# Fitting a nanobody to a histidine phosphatase family protein

Aspartate side chains are costly to take out of water unless a binder offers them hydrogen bonds or positive charge. This site on a histidine phosphatase family protein from Betaproteobacteria sets several aspartates among arginines and nonpolar side chains, so one binding surface must satisfy very different chemistries.

Target sequence: MPAPDVVETIVMVRHGEKPMQGLGQLNCQGLNRSLALPKVLQRLYGKPDVIIAPNPAILKSDLGRSYAYVRPLATIEPTAIVNGMPVEVTLGYDDRDGLVDRLLASDLQGKTVYVAWEHRIAEQVAKTLMKRLGTSEDVVPRWGGGDYDSIYVVRVTGVTGQTRTARFAHDHQHLDGVSTRCP

Starting nanobody: QVQLVESGGGLAQAGGSLRLSCAASGRTFIIYRYAWFRQPPGKEREFVAAGSGYGGTTYYADSVKGRFTISRDNAKNTVYLQMNSLKPEDTAVYYCAAKLGGFSRDPEDYDYWGQGTQVTVSS

Here is the predicted structure of the unmutated complex.
Amino acid sequence: MPAPDVVETIVMVRHGEKPMQGLGQLNCQGLNRSLALPKVLQRLYGKPDVIIAPNPAILKSDLGRSYAYVRPLATIEPTAIVNGMPVEVTLGYDDRDGLVDRLLASDLQGKTVYVAWEHRIAEQVAKTLMKRLGTSEDVVPRWGGGDYDSIYVVRVTGVTGQTRTARFAHDHQHLDGVSTRCP
Amino acid sequence: QVQLVESGGGLAQAGGSLRLSCAASGRTFIIYRYAWFRQPPGKEREFVAAGSGYGGTTYYADSVKGRFTISRDNAKNTVYLQMNSLKPEDTAVYYCAAKLGGFSRDPEDYDYWGQGTQVTVSS
């Protein structure tokens, strides 16, 4: 039988729900989603090898004011803590090309990578991965502004120096029903 | 803060090659986007090349595409500009610059700059 292919699994979630004021933070519903997220991700994808979120020092504008962009990091921190892992925060939320390049780096080949990000950039990253690896970006749906529940999954087969391919899957957290009350 | 020091400039013949280096300070190297700019005699500073922190994605001014290659060595905290097929119009002071966040061709978006290194290409 042929040897199994090397497959990297890239799991992208959006940050949790935000307050009306933005603040670069979660609201209480977003916090509750974040606290529930580790069990969902473990069940679907197992333990990650790497967890990535944006560098909070790259400020995000909310309602005309700029804030440390903690929201995606806060979303994935319960997952990182439960797994006993650091979060890689080297790239600003707006660095689409940097994130694509990071996800295709040779040290991530065959790994499970969790990414918590802003939804527009996450969608663009997924599309760029598909296009760069020779697959139609049209398989990646639009990530709507009210959608906190989607999980975009890109599986990259192969290693640097060979033709690599990508498959896209659209999964869901099923966490839209979490409480809006603070824990 | 990051501090940047360029080296590798000098005199070259047309058609020749030079390799510029930009040494960056500290363990914060990976979080910055690095770019090369140049200032030809009597002209404004212009974009030359930029790359991501992880390799792969690169950007070039049209005038240098195919001749110049930007790269980086994260273990040495160093960014390189390999300049091949040099032309007299490549004569300029070359600057390394750094910013947080995504790609930009605009020098005003870069917060940290080296001192510059002179490149002179004779006919």

All structures here are computer models, and every effect on binding is predicted from them, not measured. Each variant is made from, and compared with, the best design so far, called the template. Residues belong to the nanobody unless marked as the target's.

## 1. Gly55 to Ala

Gly55, in the binding loop CDR2, only grazes target Asp101. What does swapping it for alanine do?

Predicted affinity falls, and the template stands. The variant has no reliable pose, so the cause is uncertain, but the loop may need glycine's small size or backbone freedom.

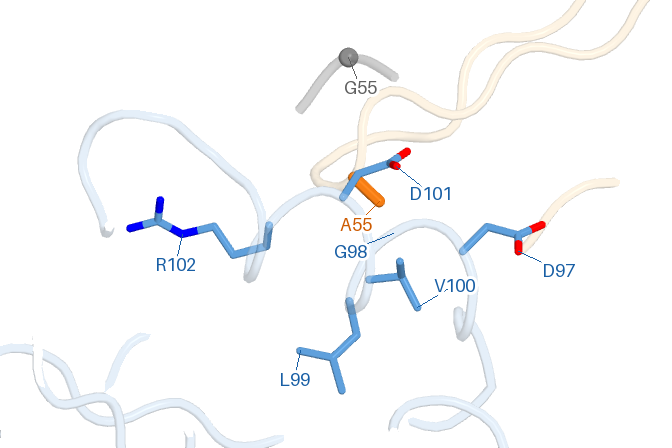
Gly55 to Ala, overlaid on the template's pose near target Asp101, with the old residue gray, the new one orange and target residues blue. Throughout, dashed lines are the polar contacts of just the one model drawn; the description keeps to bonds found in a majority of the models.

## 2. Thr57 to Arg

Thr57 in CDR2 rests against target Asp97 and hydrogen-bonds to target Asp101 and Arg132. How does arginine compare?

The variant ranks worse and cannot be placed confidently. Positive charge generally suits aspartates, but a long side chain probably cannot reproduce threonine's close-range bonds.

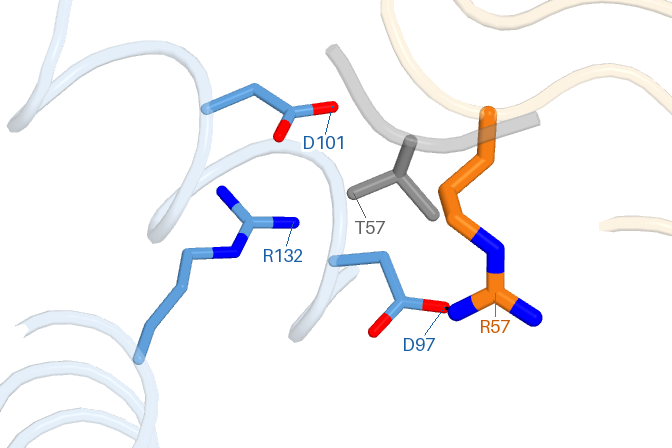
Thr57 to Arg, beside target Asp97, Asp101 and Arg132.

## 3. Gly55 to Phe

What if phenylalanine replaces Gly55, at the edge of target Asp101?

A weaker binder is expected, and no dependable pose emerges. Both a methyl group and a ring fare poorly, suggesting that this position prefers no side chain.

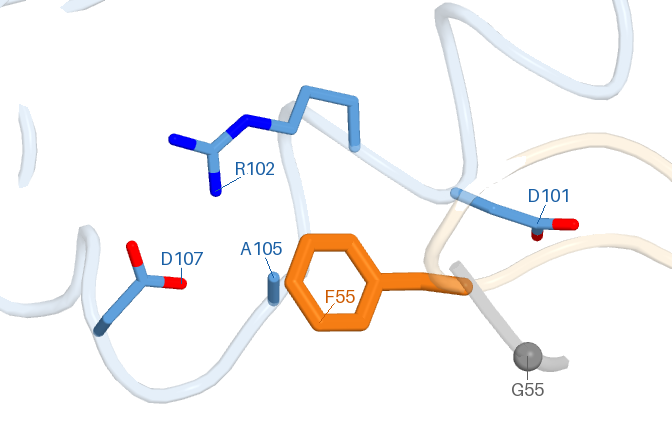
Gly55 to Phe, overlaid on the template's pose near target Asp101, Arg102 and Ala105.

## 4. Gly102 to Ala

Gly102 in CDR3 hydrogen-bonds to target Asp94 through its backbone. What does alanine do here?

Predicted affinity rises, and this variant becomes the template. Ala102 keeps the bond and packs against target Asp94 and Asp95, so its methyl group probably fills spare room.

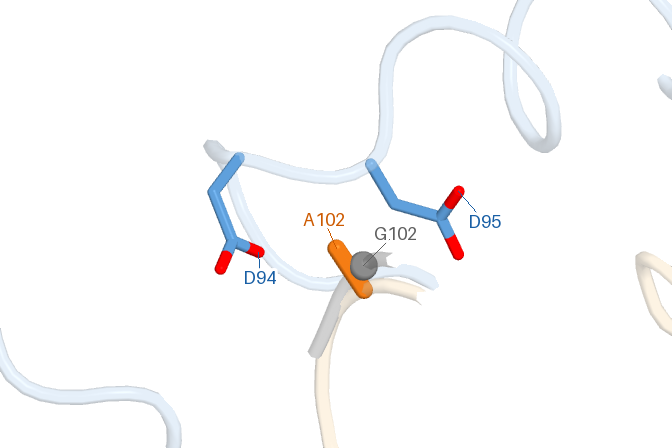
Gly102 to Ala, beside target Asp94 and Asp95.

## 5. Gly53 to Pro and Leu100 to Met

Gly53 in CDR2 has no lasting target contact, while Leu100 in CDR3 leans on target Ile58. How do proline and methionine fare in their places?

The pair ranks better, and both swaps are carried forward. Pro53 meets target Leu91, Met100 stays against target Ile58, and Tyr54 gains packing with target Thr90. Added nonpolar contact or a stiffer loop may help, but neither swap can be credited alone.

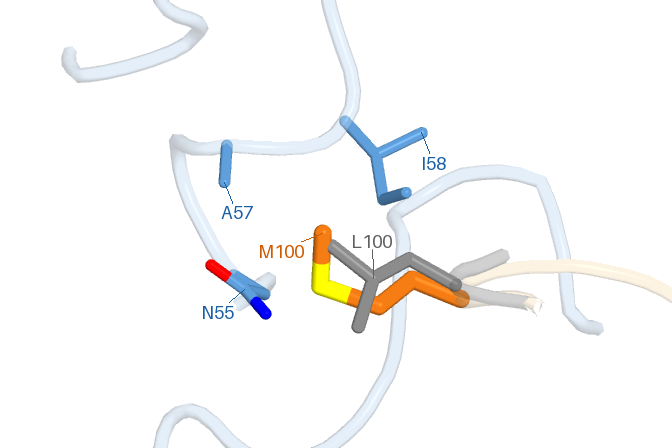
Leu100 to Met, near target Asn55, Ala57 and Ile58.

## 6. Thr57 to Asn and Tyr59 to Thr

In CDR2, Thr57 hydrogen-bonds to target Asp101, and Tyr59 to target Asp97. What happens with two other polar side chains?

Predicted affinity falls sharply, with no trustworthy pose. Threonine probably lacks tyrosine's reach, and asparagine positions its donor differently, though either swap could be responsible.

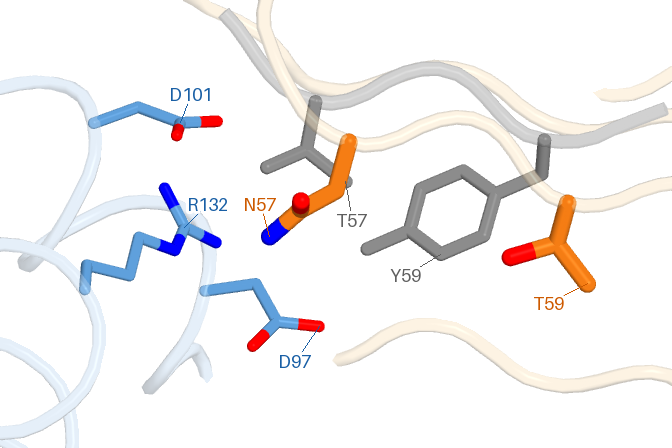
Thr57 to Asn and Tyr59 to Thr, near target Asp97, Asp101 and Arg132.

## 7. Asp106 to Asn

Asp106 in CDR3 has no regular partner on this acidic site. Does neutralizing it matter?

The ranking hardly moves, and the template keeps aspartate. Asn106 finds no partner either, so this charge may be too remote to count.

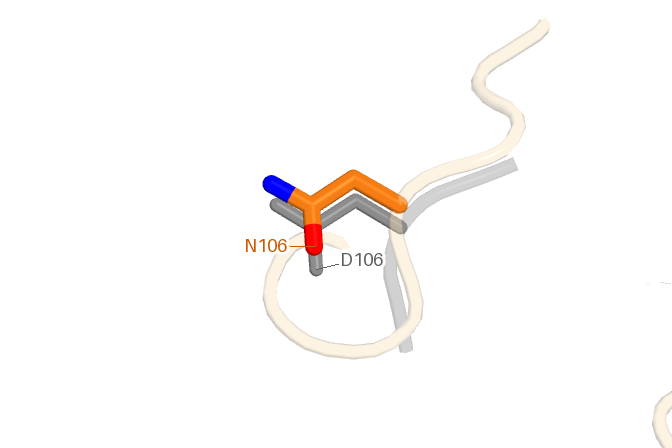
Asp106 to Asn, with no target residue close enough to draw.

## 8. Tyr54 to Arg

Tyr54 in CDR2 hydrogen-bonds to target Thr90 and lies against target Thr90, Leu91, Asp101 and Arg102. How does arginine suit these neighbours?

This variant is expected to be a much weaker binder, and its placement is uncertain. It loses a flat packing surface and may repel target Arg102.

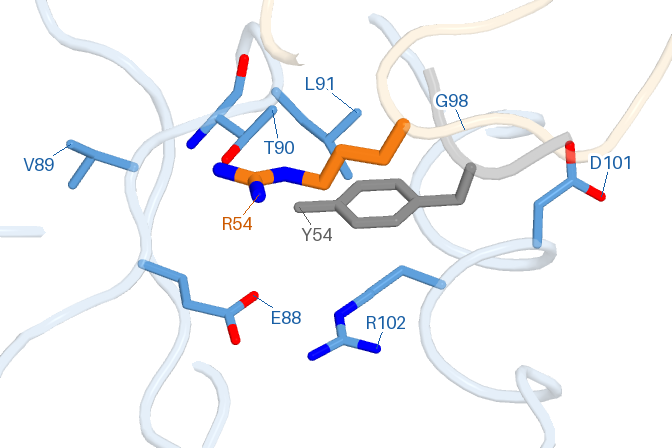
Tyr54 to Arg, overlaid on the template's pose near target Thr90, Leu91 and Arg102.

## 9. Thr57 to Gly

Thr57 bonds to target Asp101 through both backbone and side chain. What happens when only the backbone remains?

The variant ranks far worse and lacks a convincing pose. Threonine's hydroxyl and its packing against target Asp97 probably matter, and glycine may also loosen the loop.

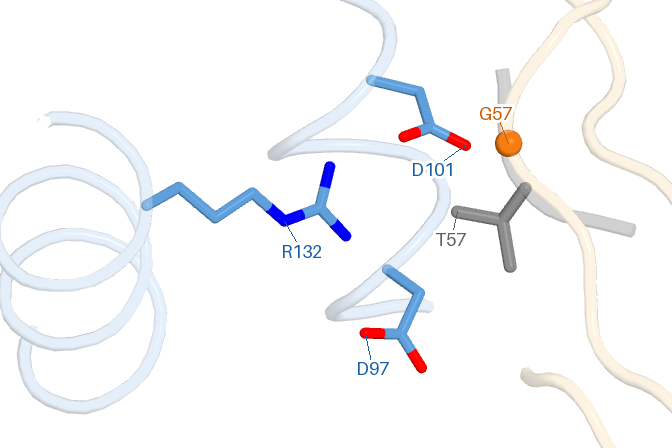
Thr57 to Gly, beside target Asp97, Asp101 and Arg132.

## 10. Ile30 to Leu and Tyr54 to Gly

Ile30 in CDR1 touches target Thr90, part of the patch that Tyr54 covers. What follows from swapping both?

Predicted affinity drops steeply, leaving no reliable pose. Losing the ring is the likelier cause, although the leucine's effect cannot be separated.

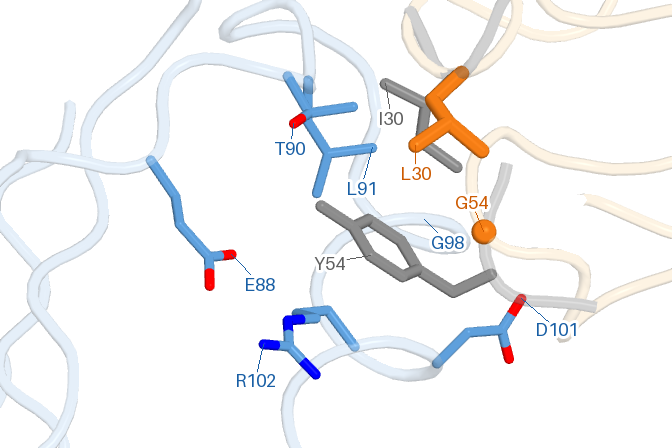
Tyr54 to Gly and Ile30 to Leu, overlaid on the template's pose near target Thr90 and Leu91.

## 11. Pro53 to Ser and Tyr54 to Phe

Pro53 and Tyr54 both touch target Leu91, and the tyrosine bonds to target Thr90. What if position 53 gains a hydroxyl while 54 loses one?

The variant ranks about level, so the template is unchanged. Ser53 hydrogen-bonds to target Asp95, and Phe54 lies against target Asp101, Arg102 and Ala105. Target Asp97 gains a salt bridge from Arg33 and packing from Ser52, while Thr57 bonds to target Arg132. These gains may offset the lost contacts.

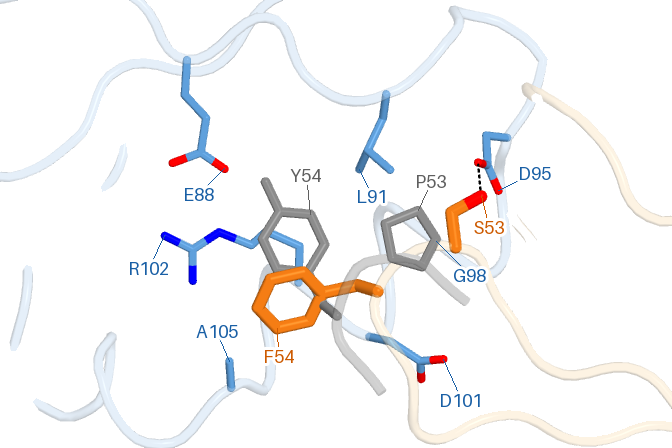
Pro53 to Ser and Tyr54 to Phe, near target Leu91, Asp95, Arg102 and Ala105.

## 12. Tyr54 to His

How does histidine's smaller ring serve where Tyr54 meets target Thr90, Leu91, Asp101 and Arg102?

A far weaker binder is expected. His54 keeps the hydrogen bond to target Thr90 and most of the packing, losing only target Asp101. Contacts alone hardly explain so large a fall, but the patch may prefer a larger, less polar ring.

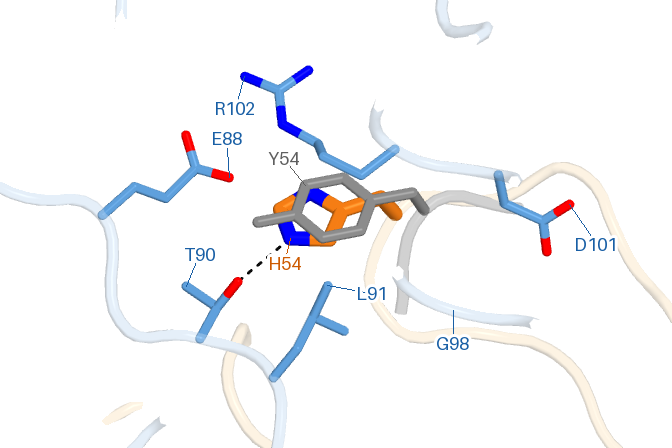
Tyr54 to His, among target Thr90, Leu91, Asp101 and Arg102.

## 13. Arg33 to Phe

Arg33 in CDR1 forms a salt bridge with target Asp95. What is the effect of phenylalanine?

The swap ranks far worse, and modelling yields no clear pose. An uncharged ring probably leaves that aspartate without a partner.

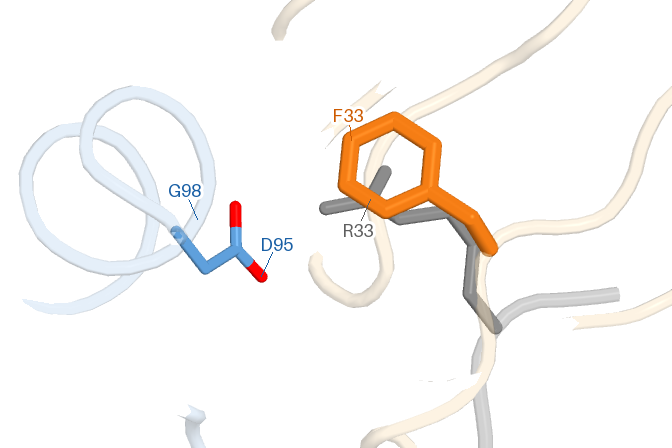
Arg33 to Phe, near target Asp95 and Gly98.

## 14. Ile30 to Met and Gly101 to Pro

Ile30 rests on target Thr90, and Gly101 in CDR3 skims target Ile58, Gly92, Asp94 and Asp95. How do methionine and proline compare?

Predicted affinity falls a long way, with no dependable pose. Proline may distort or crowd CDR3, but methionine could share the blame.

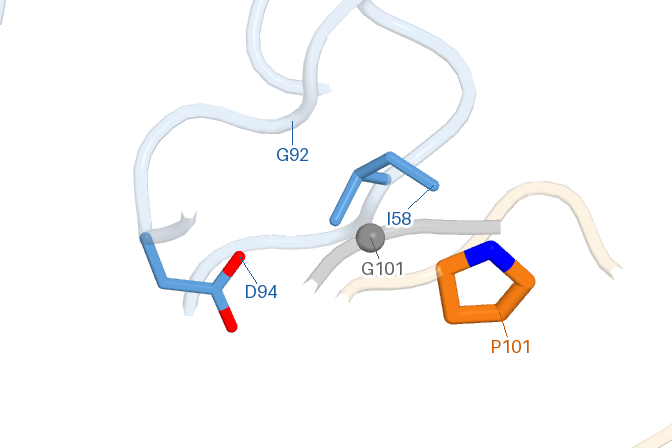
Gly101 to Pro, near target Ile58, Gly92 and Asp94.

## 15. Pro53 to Trp and Thr57 to Gly

Pro53 contacts target Leu91, while Thr57 engages target Asp97 and Asp101. What comes of enlarging one and trimming the other?

The pair ranks much worse and cannot be positioned reliably. Gly57 alone is already very costly, so tryptophan's effect remains unknown.

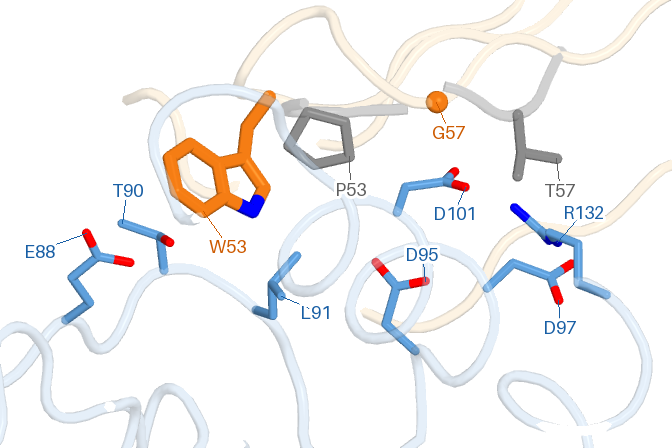
Pro53 to Trp and Thr57 to Gly, near target Leu91, Asp97 and Asp101.

## 16. Thr57 to Met and Gly101 to Asp

Thr57 bonds to target Asp101, and the nanobody's Gly101 brushes target Asp94 and Asp95. What do methionine and aspartate bring?

Binding is predicted to weaken greatly, and the pose is unresolved. Methionine has no hydroxyl, and the new aspartate may repel the target's acids; either could explain the loss.

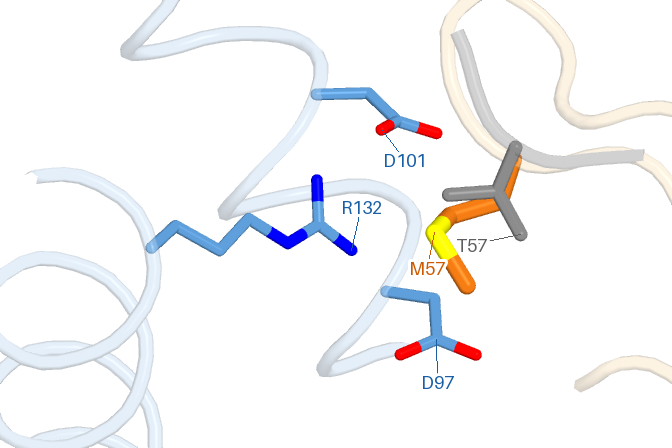
Thr57 to Met, overlaid on the template's pose near target Asp97, Asp101 and Arg132.

## 17. Tyr34 to Thr

Tyr34 in CDR1 makes no sustained contact with the target. Does threonine change anything?

The variant is expected to be a stronger binder and becomes the template. Thr34 makes no sustained contact either, so contacts do not explain the gain. An indirect effect on the loop carrying Arg33 is possible.

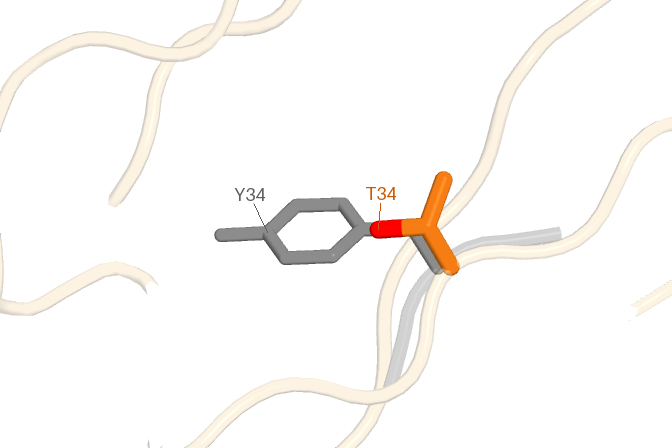
Tyr34 to Thr, with no target residue near enough to show.

## 18. Gly101 to Glu

Gly101 lightly touches target Ile58, Gly92, Asp94 and Asp95. How does glutamate fare there?

Predicted affinity falls heavily, with no credible pose, and glycine stays. Charge repulsion is plausible, but the proline and aspartate variants also rank poorly, so space or backbone shape may be the common limit.

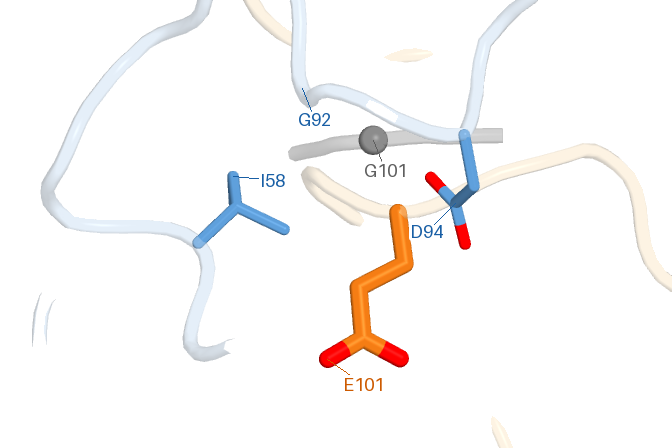
Gly101 to Glu, near target Ile58, Gly92 and Asp94.

## What this target wants from a binder

The best design combines Tyr34 to Thr, Gly53 to Pro, Leu100 to Met and Gly102 to Ala. It ranks far better than the start, and its interface is predicted with moderate confidence.

Final nanobody: QVQLVESGGGLAQAGGSLRLSCAASGRTFIIYRTAWFRQPPGKEREFVAAGSPYGGTTYYADSVKGRFTISRDNAKNTVYLQMNSLKPEDTAVYYCAAKMGAFSRDPEDYDYWGQGTQVTVSS

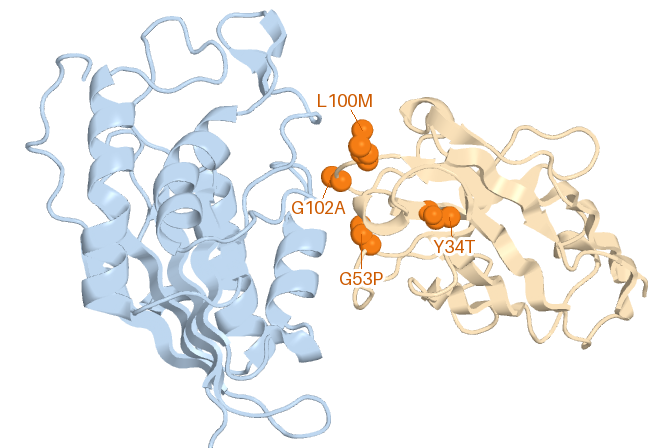
The final complex, with the target pale blue, the nanobody pale orange and the changed side chains as orange spheres.

The predictions favor well-placed partners for the target's aspartates: positively charged Arg33 for target Asp95, hydroxyl-bearing Ser52 and Thr57 for target Asp101, Tyr59 for target Asp97, and the backbone of a small Ala102 for target Asp94. Ser52 and Tyr59 are never swapped alone, so their importance is less certain.

They also favor a large aromatic ring at 54 and nonpolar packing from Ile30 and Ile31 on target Thr90, Pro53 on target Leu91 and Met100 on target Ile58. Away from the contacts, threonine is preferred to tyrosine at 34.

The swaps to avoid, by these predictions, are those that add side chains at Gly55 or Gly101, replace Thr57, remove the charge of Arg33, or put a small or charged residue at 54.